# Mutating a minibinder against a Chloroflexota MarR-type helix-turn-helix protein

Target, a MarR-type HTH domain-containing protein: MDEKWTFITNHGLVLSHIAQNPKITAREIALTVGITERTTHKIITDLEQSNYISKTRIGRRNIYEVNFRNYLRHPSKKDIEVSSILQALNVTIDNSDSNDSKYASA

Starting binder, 77 residues: SMLAKIIARKRRLAKRILEKEKKRLLAKGMDPESERVFNKMMERMLTNKDLLEDFADMSDKGVEEFIKELVSLFFNQ

Structure prediction before any mutation:
């Protein structure tokens, strides 16, 4: 298998970054994930069309909301906190929360 | 208690489904770095009290469908 990425999808990586920073720009995602801005926009569109995220335009900026909980509300009346699962997927990338370190390490 | 027994059974079910998914991905060539991420995800899910309580309110099939959908979103088939 030719593995220059990991078995982790680019869709999962993009979603994880959006969940951690709802105001993140496509350029920031592209730089962090190591893909093009064009590919990033395509993935964001795919995630919107599948209803994993919603986009709200405030001025000239996009702010995202992760809709992952919508799938889980129908089987029960409880919200499921999947943000910790998304953070676990980021552990291999840099294993940290963002802080005043520019390398985002912890 | 009855709820604790239900939660424990659903946790065992979820673990079984996750291990089966991991074996399937390994058979398809999942690399060690991605396997480490999968293991961390599994650990977080199986120790997340709120998620396990939600699983207790779901059918076994609902739990399986949720886990397979989550795996397919984040891991290459």
């Amino acid at each position: 298998m030719d593995e220059k990425w990991t078995f982790i999808t680019n869709h999962g990586l993009v979603l994880s970054h959006i969940a951690q920073n709802p105001k993140i720009t496509a350029r920031e995602i592209a730089l962090t994930v190591g893909i093009t801005e064009r590919t990033t926009h395509k993935i964001i569109t795919d995630l919107e069309q599948s209803n994993y995220i919603s986009k709200t335009r405030i001025g000239r900026r996009n702010i995202y909301e992760v809709n992952f909980r919508n799938y889980l509300r129908h089987p029960s009346k409880k919200d499921i906190e999947v943000s910790s699962i998304l953070q676990a997927l980021n552990v291999t990338i840099d294993n940290s929360d963002s802080n005043d370190s520019k390398y985002a390490s912890a | 208690s009855m709820l604790a027994k239900i939660i424990a059974r659903k946790r065992r079910l979820a673990k079984r489904i996750l291990e089966k998914e991991k074996k399937r991905l390994l058979a398809k060539g999942m690399d060690p770095e991605s396997e480490r991420v999968f293991n961390k995800m599994m650990e977080r899910m199986l120790t997340n009290k709120d998620l396990l309580e939600d699983f207790a309110d779901m059918s076994d099939k609902g739990v399986e469908e949720f886990i397979k959908e989550l795996v397919s979103l984040f891991f290459n088939q």

The site was largely hydrophobic. Target F7, I8 and T9 lay on a loop offering both side chains and backbone hydrogen bonds. Nearby were the helical target residues G12, L15, I85, L86, A88 and L89, along with loop residues Y52, F68, L72 and the charged K78. The binder met this surface with four helices and its C-terminal tail.

All structures and effects on binding here came from computation, not experiment. Each step mutated the best design so far, called the reference, and was compared with it. Mutations always refer to the binder.

## Step 1: S34E+M41F+F66L

S34E+M41F+F66L was classified as affinity-reducing in the prediction. In helix 2, S34 had hydrogen-bonded to the backbone of target F7 and M41 had touched target L89, while F66 in helix 4 had met target L72. The variant could not be placed reliably. A larger, charged side chain at 34 may have crowded the target loop, but any of the three could have been responsible.

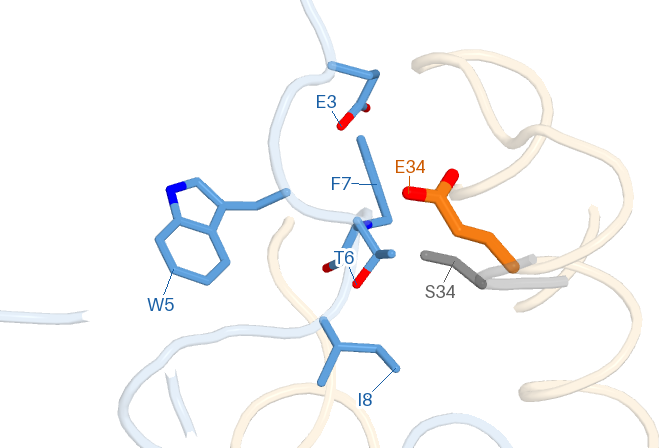
S34E laid onto the earlier pose near target T6, F7 and I8, with the old side chain gray, the new one orange and target residues blue. Throughout, dashed lines are the polar contacts of just the one model drawn; some don't hold up in repeat predictions, and the text doesn't count them.

## Step 2: F75I

F75I was a predicted loss for binding. F75, just past helix 4, had rested against target I8, and isoleucine left no dependable model of the complex. Since both residues are hydrophobic, the ring's size or flat shape probably mattered.

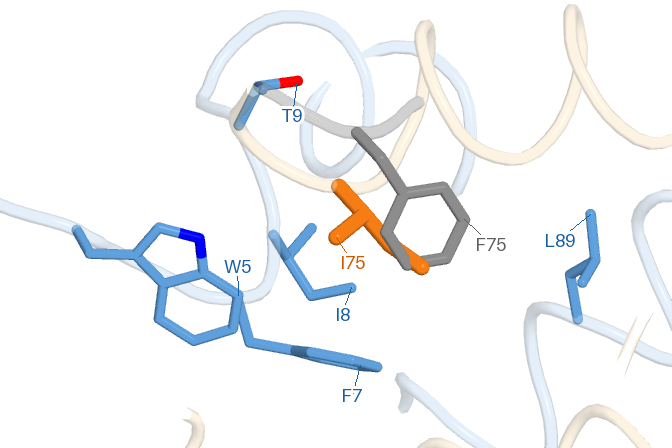
F75I with target F7, I8 and L89.

## Step 3: E33D+R44Y+F74H

E33D+R44Y+F74H destabilized the modelled complex. In helix 2, E33 had no lasting contact and R44 lay against target A88. F74 in helix 4 had covered target G12, L86 and L89 while sharing a backbone hydrogen bond with target T9. The new binding mode was uncertain. Polar histidine in that greasy patch was a plausible cause, though not an isolated one.

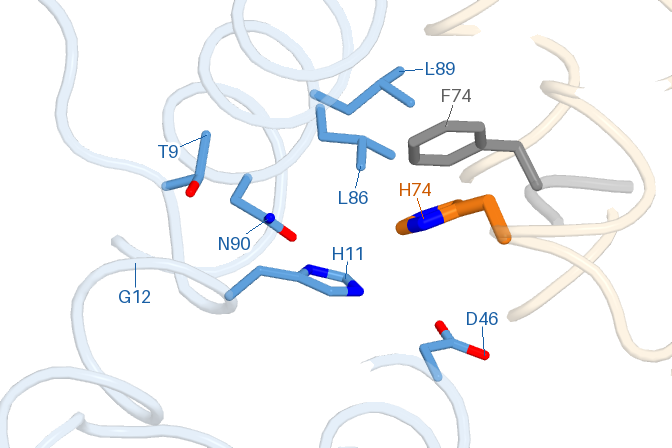
F74H with target T9, G12, L86 and L89.

## Step 4: M30V+F75Y

Versus the reference, M30V+F75Y was predicted to bind worse. Loop residue M30 had touched target F7, and F75 target I8, but the variant had no trustworthy placement. Valine may have been too short, or the tyrosine hydroxyl unwelcome on a nonpolar surface.

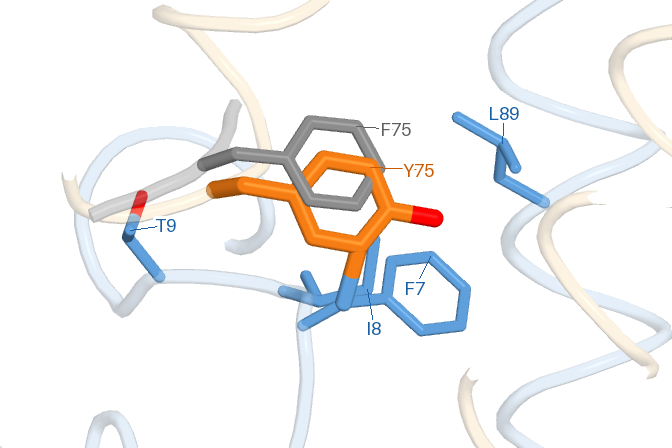
F75Y with target F7, I8 and L89.

## Step 5: D57N+L73T+F74D

With D57N+L73T+F74D, predicted affinity decreased. D57 in helix 3 had formed a salt bridge with target K78, and L73 in helix 4 had nestled against target L15, Y52 and F68. No convincing complex emerged. Making both L73 and F74 smaller and polar likely stripped away hydrophobic contact, and burying an aspartate is usually costly.

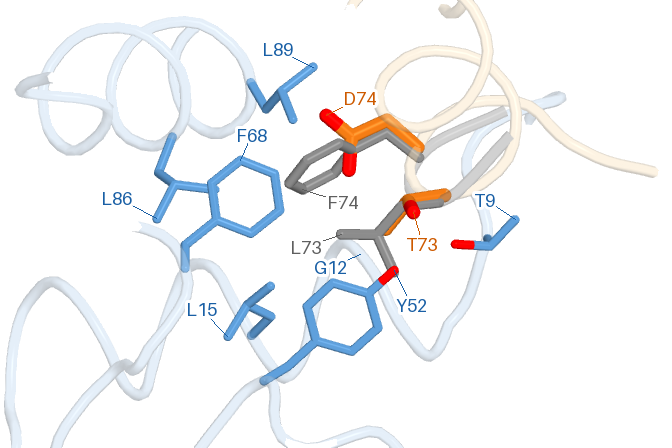
F74D and L73T laid onto the earlier pose near target G12, L15, Y52, F68 and L89.

## Step 6: L70I+F74Q+N76L

Checked in silico, L70I+F74Q+N76L looked like a downgrade. L70 in helix 4 had only grazed target F68 and I85, while tail residue N76 had lain against target F7 and bonded to it backbone to backbone. The variant's position was unresolved. Glutamine seemed a poor substitute for the F74 ring, although the other mutations may have contributed.

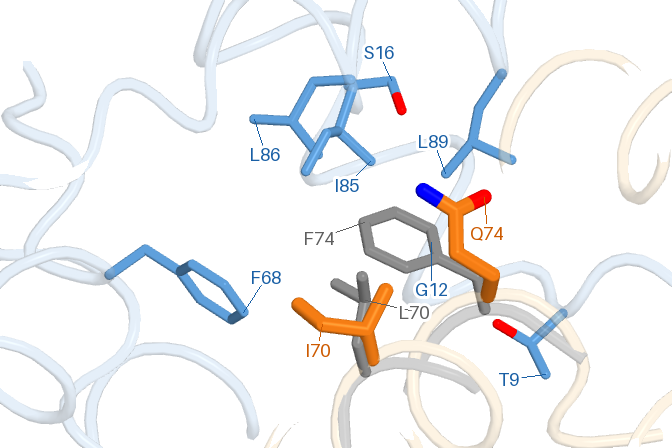
F74Q and L70I laid onto the earlier pose near target G12, F68, I85, L86 and L89.

## Step 7: L73W+F74I

L73W+F74I was computed to be affinity-reducing. Both positions stayed hydrophobic, yet the model no longer settled on a binding mode. Tryptophan may have overfilled the space by target L15 and Y52, or isoleucine may have covered target G12 less well than a flat ring.

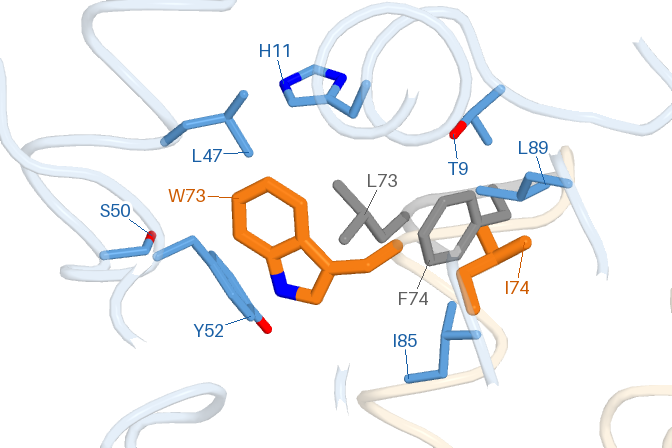
L73W and F74I with target T9, Y52, I85 and L89.

## Step 8: F75R

F75R came out as a predicted loss for binding. It put a flexible, charged side chain where a ring had met target I8, and the complex became uncertain. Together with the isoleucine and tyrosine variants, this suggested a specific preference for phenylalanine.

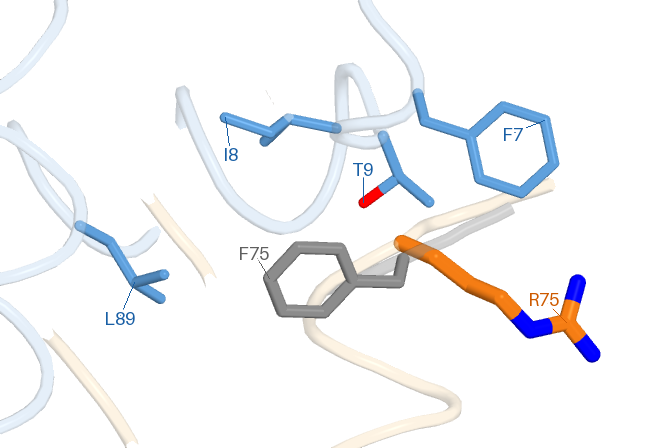
F75R laid onto the earlier pose near target F7, I8 and L89.

## Step 9: S34P

S34P was predicted to destabilize the complex. Serine had both touched target F7 and hydrogen-bonded to its backbone, whereas the proline variant had no reliable placement. Proline lacks a hydroxyl and restricts the backbone, so it may have disturbed this close approach of helix 2.

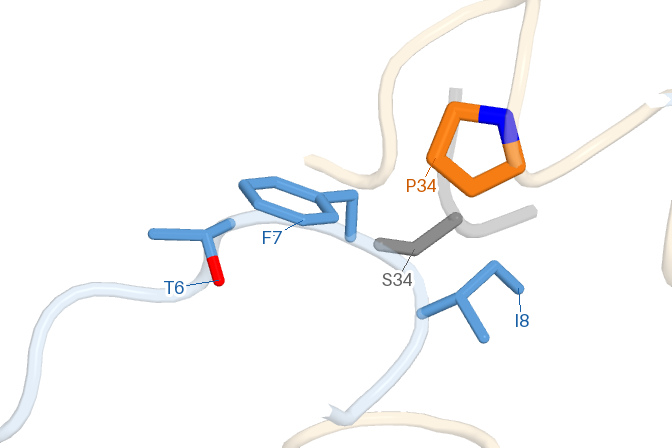
S34P with target T6, F7 and I8.

## Step 10: K28R+E53R+E69T

K28R+E53R+E69T was expected to bind about as well as the reference. In helix 1, R28 made fuller contact with target F7 than lysine had. In helix 3, R53 lost the glancing contact with target K78. In helix 4, T69 touched target Y71 in place of the hydrogen bond from E69 to target Y52. The binder shifted, and its D54 left target K78. Gains and losses may have cancelled, and the starting design remained the reference.

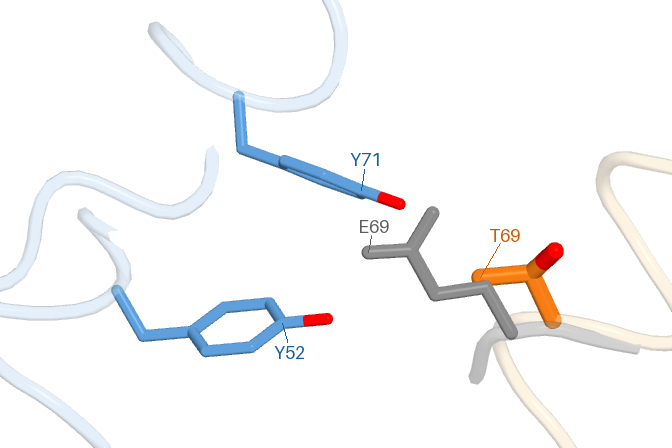
E69T with target Y52 and Y71.

## Step 11: D57E

As a result of D57E, predicted affinity increased. The longer glutamate gave up the salt bridge to target K78 and only brushed target H74, while binder D54 also lost K78. These contacts did not explain the gain, though glutamate generally suits a helix better than aspartate. The salt bridge was evidently dispensable in the model, and D57E was carried forward.

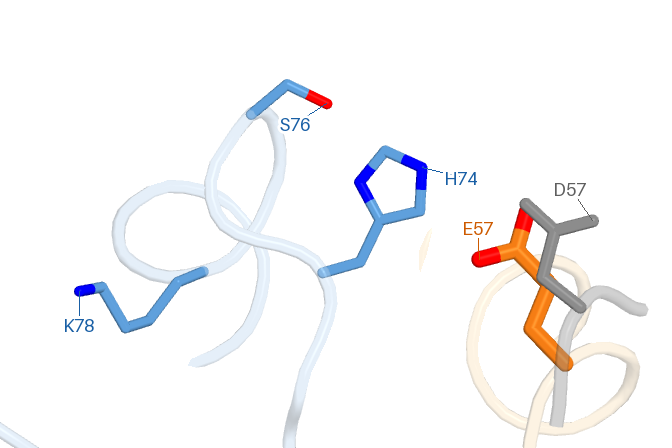
D57E with target H74, S76 and K78.

## Step 12: K28I+D54S+G62E

K28I+D54S+G62E looked like an upgrade in silico. I28 kept the contact with target F7, now through a fully nonpolar side chain. In helix 3, D54 had been touching target K77, whereas S54 hydrogen-bonded to target E81, where an aspartate would tend to be repelled. Position 62 had no persistent contact before or after, but replacing glycine may have steadied helix 4. The credit could not be divided, and all three entered the reference.

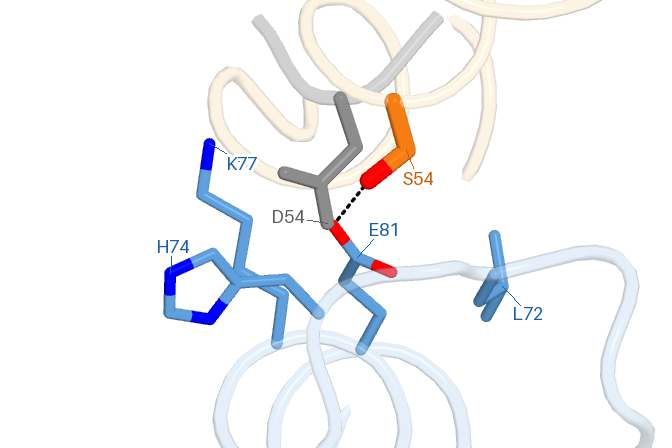
D54S with target H74, K77 and E81.

## Step 13: L51M+F75I

L51M+F75I was classified as strongly affinity-reducing in the model. L51 in helix 3 had been against target L72, and F75 against target I8. No credible complex remained. F75I had already hurt alone, making it the likelier cause, although L51M may have added to the drop.

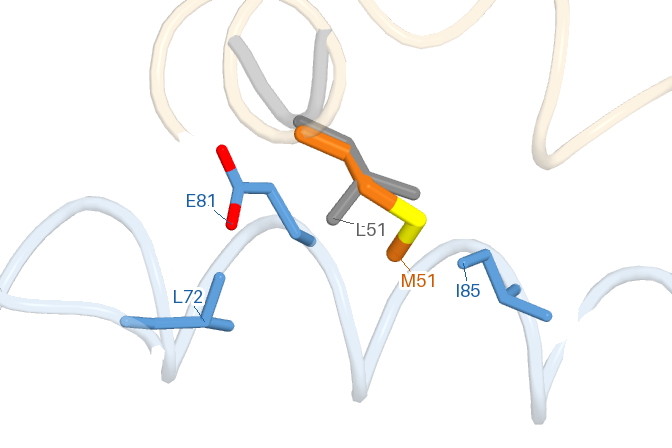
L51M laid onto the earlier pose near target L72, E81 and I85.

## Step 14: K40L+L73A

K40L+L73A was a large predicted loss for binding. K40 in helix 2 had only skimmed target T92, while L73 had contacted target L15 and Y52 and made a backbone hydrogen bond to target T9. The variant could not be positioned with confidence. Alanine probably left a gap, which would fit a need for a medium-sized hydrophobe at 73, but K40L was not tested separately.

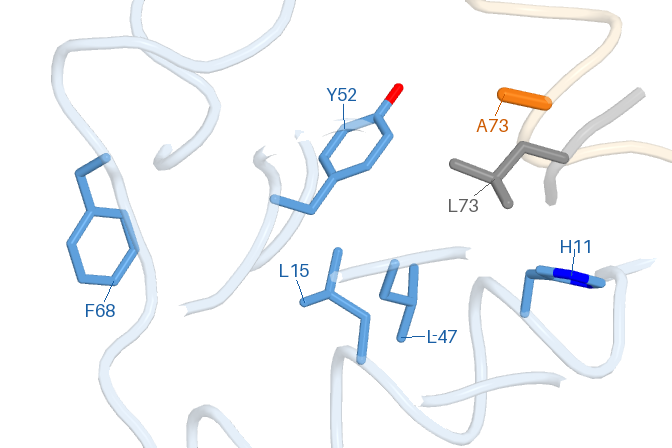
L73A with target L15, Y52 and F68.

## Step 15: R44Q+D50N

R44Q+D50N greatly stabilized the modelled complex. Q44 kept the arginine's contact with target A88 and added target I85. In helix 3, D50 had touched target K77 and E81, but N50 had no regular partner, and binder S54 lost its hydrogen bond to E81. Neutral glutamine may have sat more comfortably on the nonpolar helix face, and N50 removed a negative charge near target E81. Neither effect was isolated, and both mutations were kept.

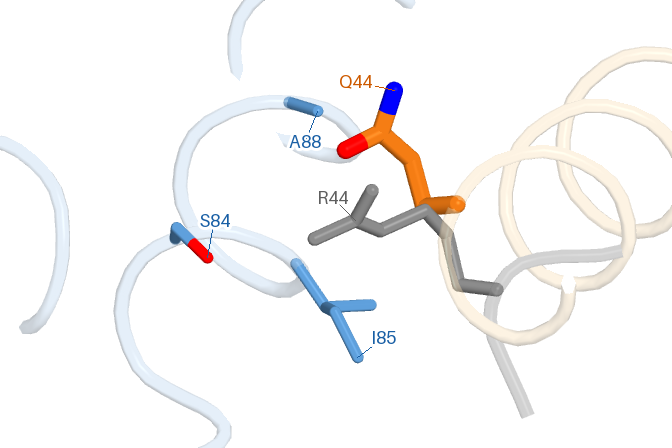
R44Q with target S84, I85 and A88.

## Step 16: M30G+E62D+E69K

Versus the reference, M30G+E62D+E69K was predicted to bind far worse. M30 had touched target F7, E62 had by now reached target L72, and E69 had lain against target Y52 and hydrogen-bonded to it. The new arrangement was uncertain. Glycine removed a side chain, aspartate shortened one, and lysine cannot accept a hydrogen bond as glutamate does. Since E69T had been tolerated in a different combination, the lost bond need not have been the whole story.

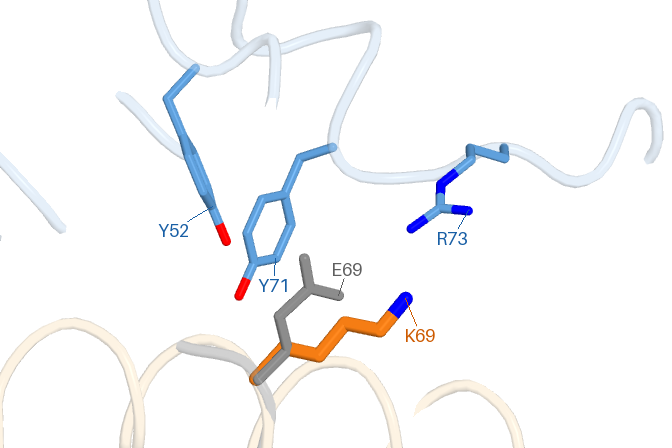
E69K with target Y52, Y71 and R73.

## Step 17: E33Y+Q44K+E57D

With E33Y+Q44K+E57D, predicted affinity fell. E33 had touched target K4 and W5. Y33 instead met target T6, I8 and S96, hydrogen-bonding to S96 and the backbone of target I93. K44 kept target I85 and A88, and D57 grazed target H74, where E57 had no lasting contact. Binder M45, N48 and S54 also gained contacts with target I85, E81 and K78, respectively.

The added contacts did not account for the decline. Restoring a positive charge at 44 or undoing D57E may have outweighed them.

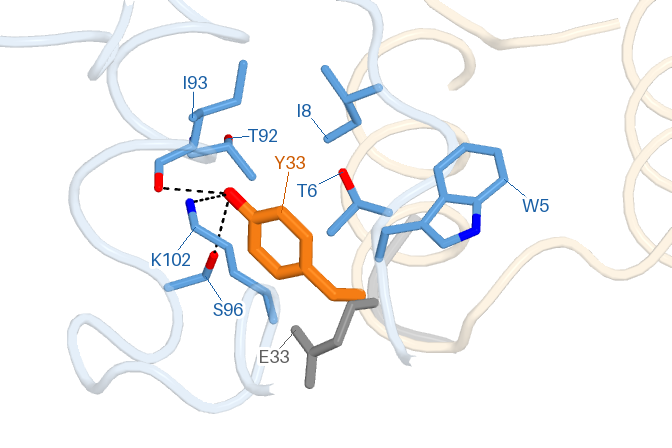
E33Y with target T6, I8, I93 and S96.

## Step 18: L25F+F66V

Checked in silico, L25F+F66V looked like a major downgrade. L25 in helix 1 had rested on target F7, and F66 had come to span target F68, I80 and V82. The variant yielded no dependable complex. Valine was probably too small for that patch, as leucine may have been in step 1, but a bulkier residue at 25 could also have crowded target F7.

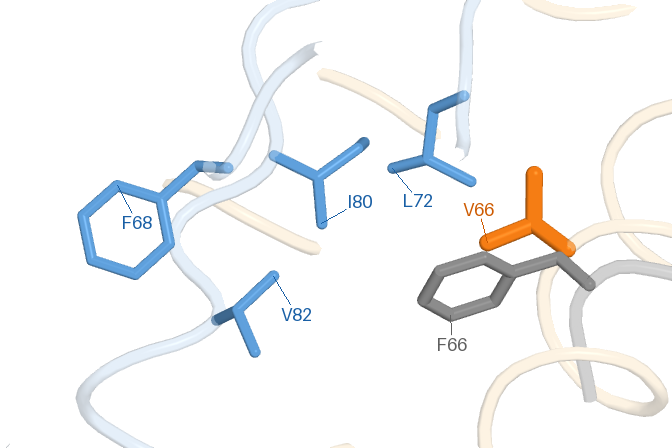
F66V with target F68, L72, I80 and V82.

## The resulting design

The best design came from step 15 and carried K28I+R44Q+D50N+D54S+D57E+G62E. Its interface was modelled with confidence, and it was predicted to bind far better than the start.

Final binder: SMLAKIIARKRRLAKRILEKEKKRLLAIGMDPESERVFNKMMEQMLTNKNLLESFAEMSDKEVEEFIKELVSLFFNQ

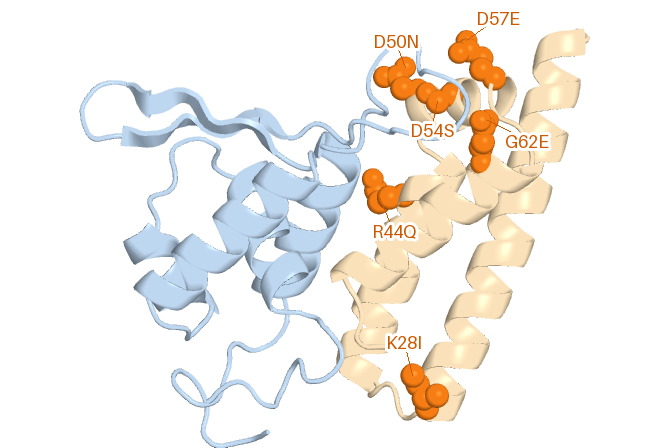
The final complex, with the target pale blue, the binder pale orange and side chains that differ from the start as orange spheres.

## What this target wants from a binder

The predictions favored a closely fitted hydrophobic core at the binder's C-terminal end: leucine at 73 against target L15, Y52 and F68, phenylalanine at 74 over target G12, L86 and L89, and phenylalanine at 75 against target I8. Backbone hydrogen bonds from binder residues 73, 74 and 76 tied this segment to the target's F7 to T9 loop. The evidence was most direct at 75, since 73 and 74 were only changed in combinations.

Around that core, the models favored nonpolar binder L25, I28 and M30 with a small S34 around target F7, and an aromatic F66 on target F68, I80 and V82. Binder V37 and M41 added nonpolar contact with target I8 and L89, and E69 hydrogen-bonded to target Y52. The gains came at the edges, with glutamate at 57 and, within combinations, neutral polar residues at 44, 50 and 54, isoleucine at 28 and glutamate at 62.

The predictions argued against resizing the core side chains, making them polar or charged, or placing proline at 34. They also gave no reason to protect the salt bridge to target K78 or to add peripheral contacts for their own sake.